The target is the bacterial large ribosomal subunit protein bL21.

Target sequence: MYAIVKTGGKQYKVAVGDVVEVEKLDGDPGSEISLSAVLLVNGATLTTDAATLGAASVRGKVVAQVKGPKIRIHKFKNKTGYHKRQGHRQRLTRVEVTSISE

Starting minibinder sequence: SPPSPAEVELVDELTFLIAEHNADDDALARRNTAEVARMVREGAGERELVRFARRNYKGSEARRLIRVIREHFNQ

Folding the sequences together gives this model.
């Protein structure tokens, strides 16, 4: 059984026991969180009802708050026209998926 | 009858695109993924799925869905 979930405007394919790194969510390690399902697949069975998907429970436990790879961003520092090239590391949350239920 | 592994893969691929295309609207993403899943379970062909894509999406979003659909039916 697996789900496709959306969080932070991005989508992830998850099954129970998976550890995934998603857009930052609030929570210390050990905190429980919920993820929004947009598809559930149980073997050859697809959930075909939008209300059932909306009521689905995808639960996870925060494993860690981490930083992703360094990326380049363009940012004006002030109105003087100064361009500052800044290294930015996206904040991510490492989540262990603990349950998927309809 | 249950969908084949290839049909499950089709729904999976279309769902990723639908979620991306509706990044700010989880309810619409769920409605559209549920409809695609229902259509595939009920044996919808290429024409019906392409019509769904054109009805619900425009431009490059529709084209990306249609490409996946056509690849499935041309295997």

All structures and binding outcomes here are computed, not measured.

What does S1P/F16M do to affinity for the target?

It raises the predicted affinity, and this variant becomes the parent sequence. In the binder's first helix, Phe16 lies against the target's Ile4, Gln11 and Tyr12, while Met16 meets Ile4, Gln11 and Lys13. The binder's Asp12 also settles against target Lys13, and its Ala19 gains a backbone hydrogen bond to target Lys6. Flexible methionine may fit these strands better than a rigid ring. Position 1 makes no lasting contact either way, but the two mutations arrive together, so neither can take sole credit.

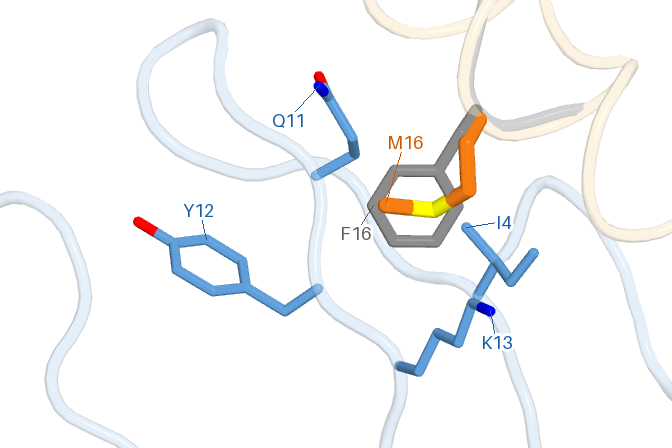
F16M beside target Ile4, Gln11, Tyr12 and Lys13, with the old side chain gray, the new one orange and target residues blue. Throughout, dashed lines are the polar contacts of just the one model drawn; the description keeps to bonds found in a majority of the models.

If the binder carried R41E, would its binding get stronger?

No, it is predicted to weaken sharply. Arg41, in the binder's second helix, rests on target Thr48 and hydrogen-bonds to it, whereas the shorter, negatively charged glutamate only grazes target Leu46. The binder's Ala19 also loses its backbone bond to target Lys6. In this parent, arginine's reach to Thr48 seems to matter.

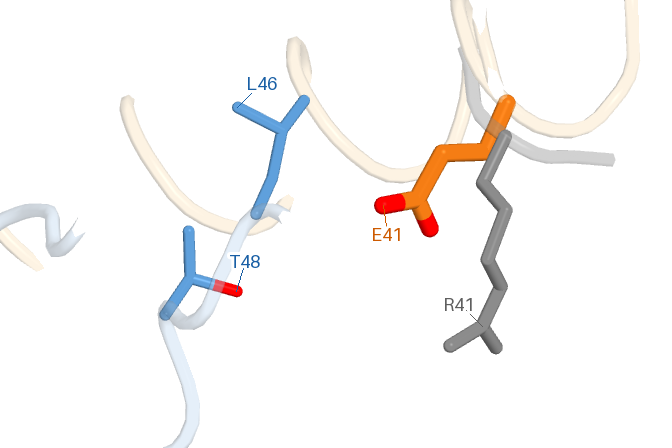
R41E with target Leu46 and Thr48.

Would R41E/E61N be a step backward for this binder?

Yes, predicted binding worsens greatly. Glu41 again trades the hold on target Thr48 for a faint touch on Leu46. Position 61, in the binder's fourth helix, has no steady contact as glutamate or asparagine, and removing its charge does not rescue R41E.

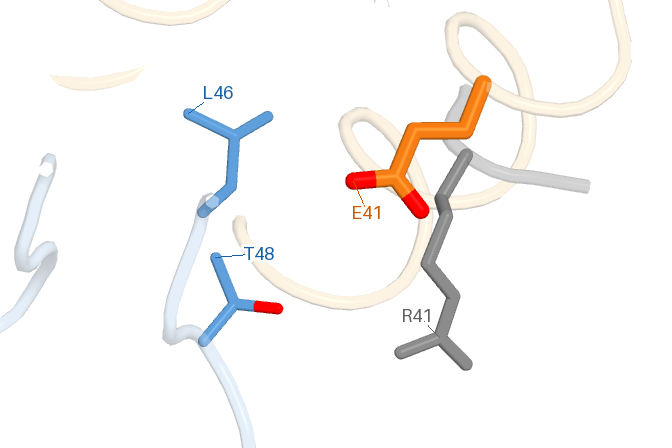
The R41E mutation of R41E/E61N, near target Leu46 and Thr48.

What is the net effect on binding when the parent sequence takes on A19L?

A net loss in modelled binding. The binder's Ala19, in the first helix, nestles against target Lys6 and Gln11. Leucine reaches toward Ile4 and Leu39 instead, with a backbone hydrogen bond to Gln11. The binder shifts, and its Val11 comes off target Leu39 and Leu46. The larger side chain probably finds its new contacts at the expense of the existing fit.

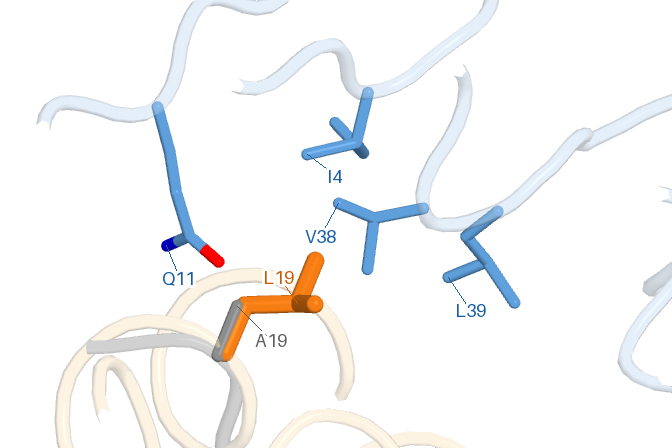
A19L with target Ile4, Gln11, Val38 and Leu39, the old binder laid onto the new pose.

What is the effect of L28V/T33V on binding?

Negative, and strongly so in the prediction. Both mutations lie in the binder's second helix, where position 28 makes no stable contact before or after. Thr33 hydrogen-bonds to the backbone of target Val38; valine, similar in size but lacking a hydroxyl, leans on target Leu39 and Leu46 instead. The binder moves, and its Val11 leaves Leu39. The lost hydroxyl is a plausible cause, though T33V is not tested alone.

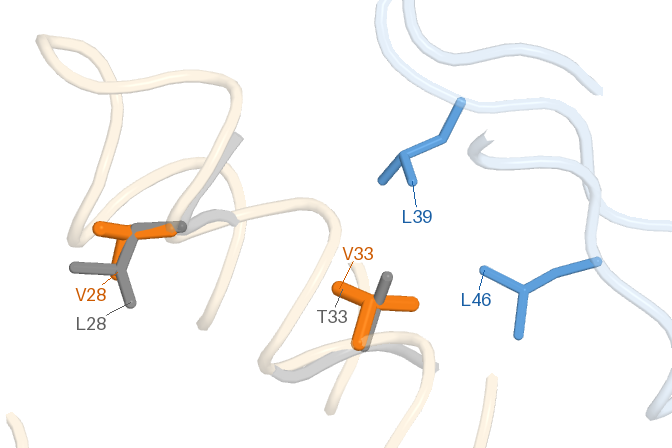
T33V and L28V with target Leu39 and Leu46, the old binder laid onto the new pose.

Is P3F/R41L harmful or helpful?

Very harmful, the prediction suggests. In the parent, Pro3 sits in a loop against target Ala44 and Leu46, and Arg41 bonds to target Thr48. Phenylalanine adds bulk and removes proline's rigidity, while leucine's side chain cannot hydrogen-bond. The variant cannot be placed reliably on the target, so its contacts and each mutation's share of the loss are unknown.

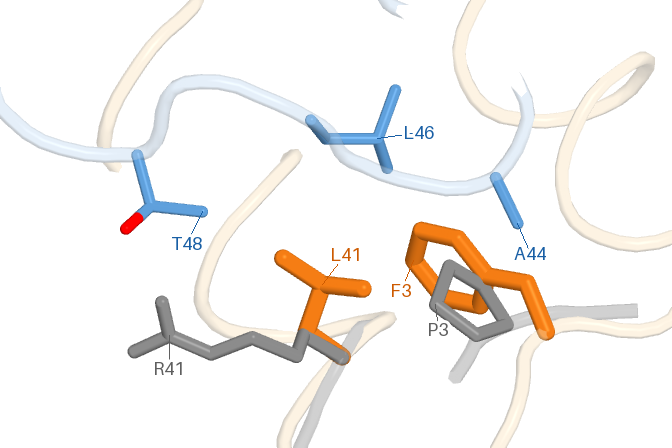
P3F/R41L laid onto the earlier design's pose, with target Ala44, Leu46 and Thr48.

What does D12A do to affinity for the target?

It raises the computed affinity, and the mutation joins S1P/F16M in the parent sequence. Asp12, in the binder's first helix, has a hydrogen bond to target Tyr2 and a salt bridge with Lys13. Alanine gives up both and simply rests against Tyr2. Elsewhere, binder Val8 meets target Leu46, and binder Arg30 and Arg41 bond to the backbones of target Ala37 and Leu46, respectively. Aspartate's polar contacts may not repay the cost of shedding water, and alanine also favors a helix.

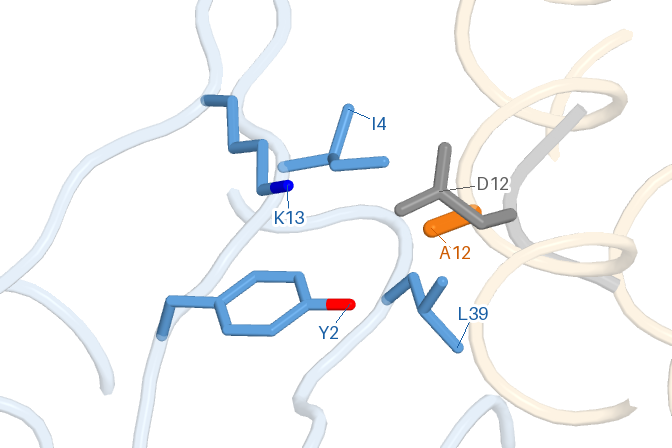
D12A among target Tyr2, Ile4, Lys13 and Leu39.

If the binder carried H21F, would it bind more tightly?

No, binding is expected to stay about the same, and the parent is kept. Position 21, in the binder's first helix, makes no lasting target contact with either ring, so the more hydrophobic phenylalanine apparently has nothing to grip.

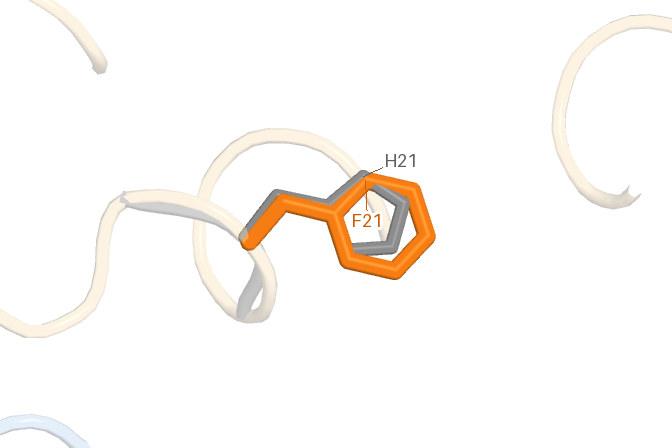
H21F, with no target residue near enough to draw.

Would V11L be a step backward?

Yes, modelled binding becomes much worse. Val11, in the binder's first helix, sits against the target's hydrophobic Leu39 and Leu46, and with leucine no dependable binding arrangement emerges. Both side chains are nonpolar, so shape is the likely problem: the longer leucine may not fit where compact, beta-branched valine does.

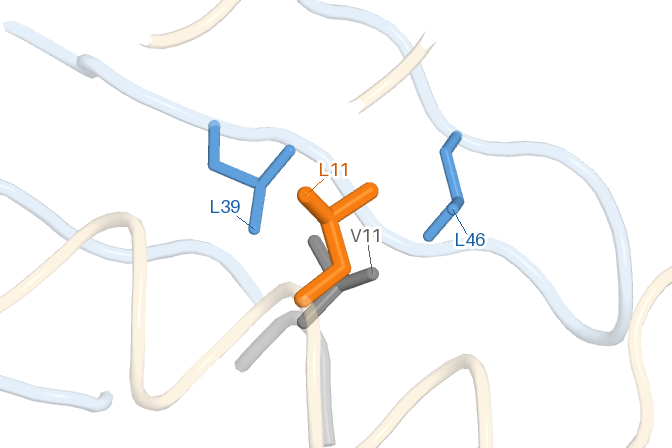
V11L beside target Leu39 and Leu46.

What is the net effect of altering the parent sequence to give the V8Y variant?

A large net loss in predicted binding. Val8, in the binder's first helix, touches target Leu46. Tyrosine keeps that contact, adds Val41 and Ala44, and hydrogen-bonds to the Ala44 backbone. Farther along, however, binder Ala19 and Asn22 lose contacts with target Lys6, and binder Ala23 leaves target Gly9. A bulky ring at one end of the helix may pry the other end away.

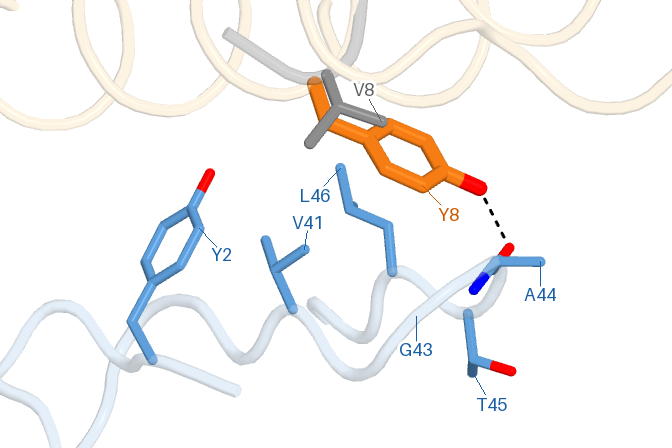
V8Y with nearby target residues, including Tyr2, Val41, Ala44 and Leu46.

How does T15M/R30V affect binding?

Negatively, by a wide predicted margin. The parent's Thr15, in the first helix, fits against target Ile4 and Leu39. Its Arg30, in the second, lies on target Val38 and hydrogen-bonds to Ser36 and the Ala37 backbone. Methionine may crowd the first site, and valine's side chain cannot supply the bonds at the second. With no trustworthy pose and two mutations at once, the cause stays open.

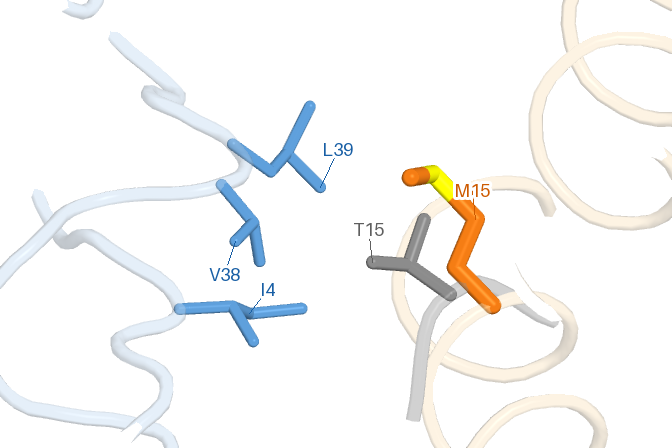
The T15M mutation with target Ile4, Val38 and Leu39.

Is D24E harmful or helpful?

Neither, going by the prediction, so it is not carried forward. This binder loop residue only brushes target Lys6 as either aspartate or glutamate. The charge is the same, and the extra length brings no firmer contact.

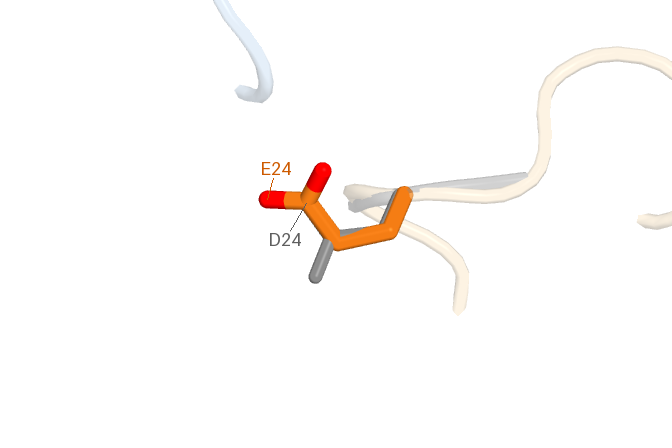
D24E, with no target residue close enough to be shown.

What does V8F/T15Y do to affinity?

It lowers the predicted affinity steeply. Two small residues of the binder's first helix, Val8 against target Leu46 and Thr15 against target Ile4 and Leu39, become large aromatics. The variant's position on the target is too uncertain to read contacts from. Overcrowding would be consistent with V8Y, but neither mutation is isolated here.

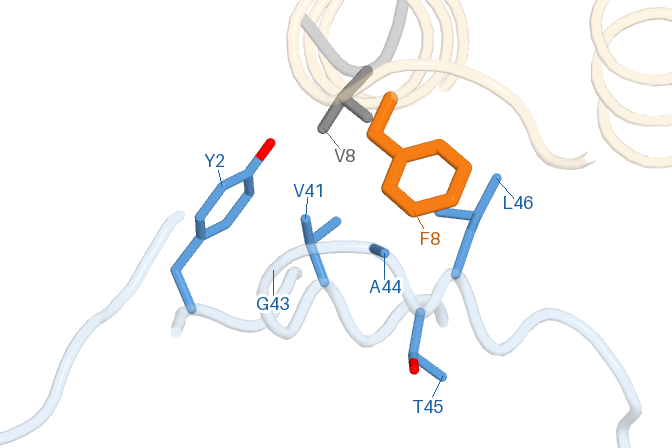
The V8F mutation with target residues including Tyr2, Val41, Ala44 and Leu46.

If the binder carried E9D/T15I, would its binding get stronger?

No, it is expected to weaken a great deal. In the binder's first helix, Glu9 has no steady contact and Asp9 only skims target Tyr2. Ile15 keeps threonine's contact with target Leu39 but loses Ile4. As with V8Y, binder Ala19, Asn22 and Ala23 give up contacts at target Lys6 and Gly9. Extra bulk at position 15 may unseat the helix, although aspartate, a poorer helix former than glutamate, could contribute.

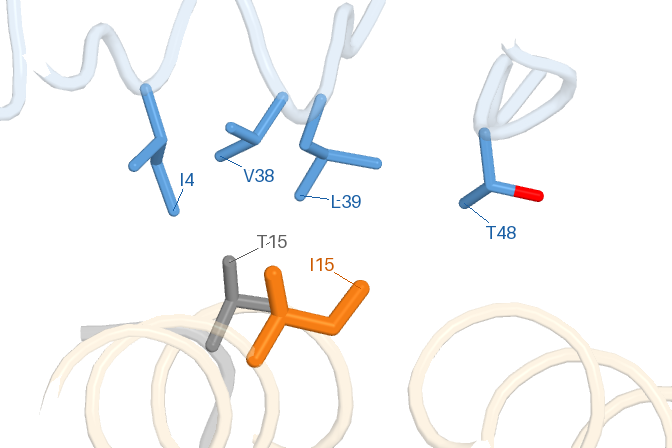
The T15I mutation with target Ile4, Val38, Leu39 and Thr48.

Would R41E be a step backward for the parent sequence that includes D12A?

No, in the prediction it is more like standing still, and Arg41 stays. In this parent, Arg41 bonds to the backbone of target Leu46 and no longer holds Thr48, while Glu41 lies against Leu46. The mutation that was so costly earlier may be tolerated because there is no Thr48 contact left for it to lose. A mutation's effect can depend on the rest of the sequence.

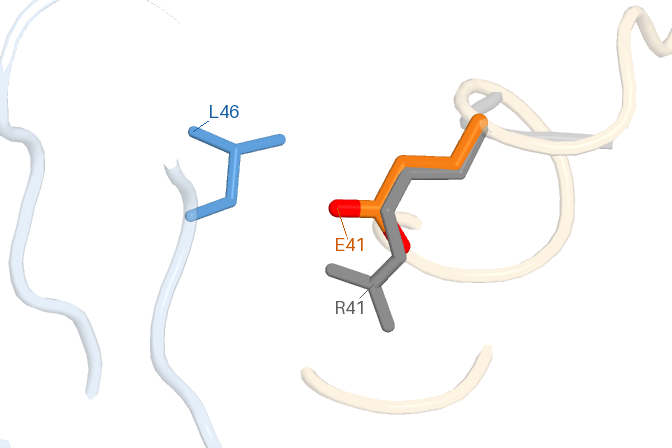
R41E beside target Leu46.

What is the net effect on binding when the parent sequence takes on K58S?

No net effect is predicted, and the parent is unchanged. Neither lysine nor serine at this binder loop position makes a lasting target contact, which probably explains why losing the charge matters little.

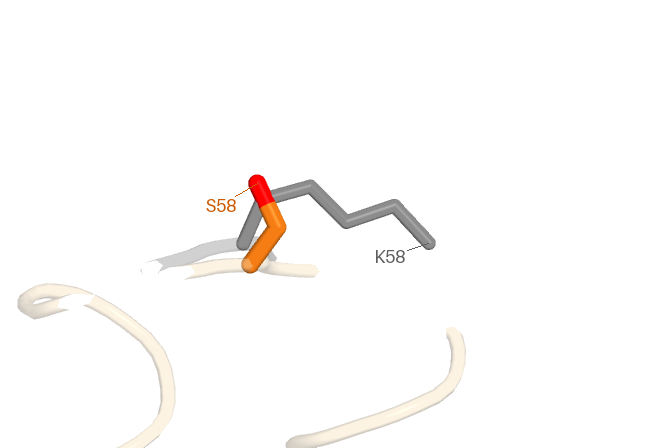
K58S, with no target residue within drawing range.

Which design comes out best?

The S1P/F16M/D12A variant, which is predicted to bind far better than the starting design and has a confidently modelled interface.

Final sequence: PPPSPAEVELVAELTMLIAEHNADDDALARRNTAEVARMVREGAGERELVRFARRNYKGSEARRLIRVIREHFNQ

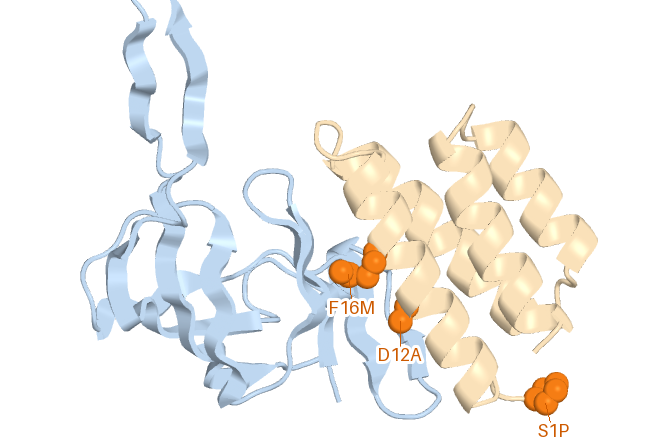
The whole final complex, with the target pale blue, the binder pale orange and side chains that differ from the start as orange spheres.

What does this target want from a binder?

The predictions favor a first helix that lays compact side chains across the target's strands: Val8 on Leu46, Val11 on Leu39 and Leu46, Thr15 on Ile4 and Leu39, and Ala19 on Lys6 and Gln11. Facing target Tyr2, they prefer alanine to aspartate at position 12, even at the price of a salt bridge. Flexible Met16, introduced together with Pro1, covers target Ile4, Gln11 and Tyr12.

Polar contacts complete the favored interface. Target Lys6 makes backbone hydrogen bonds with binder Asn22 and Ala23 and a salt bridge with binder Asp26, though these positions are not varied. The binder's long Arg30 bonds to target Ser36 and Ala37. Arginine is the safer choice at binder position 41, where glutamate is tolerated only alongside D12A.

Above all, the predictions argue against added bulk at binder positions 8, 11, 15 and 19: every variant that enlarges one fares worse, even when it gains local contacts. Variants replacing Pro3, Arg30 or Thr33 also lose, though each carries a second mutation. The mutations at positions 21, 24 and 58, which have little or no target contact, offer no predicted gain.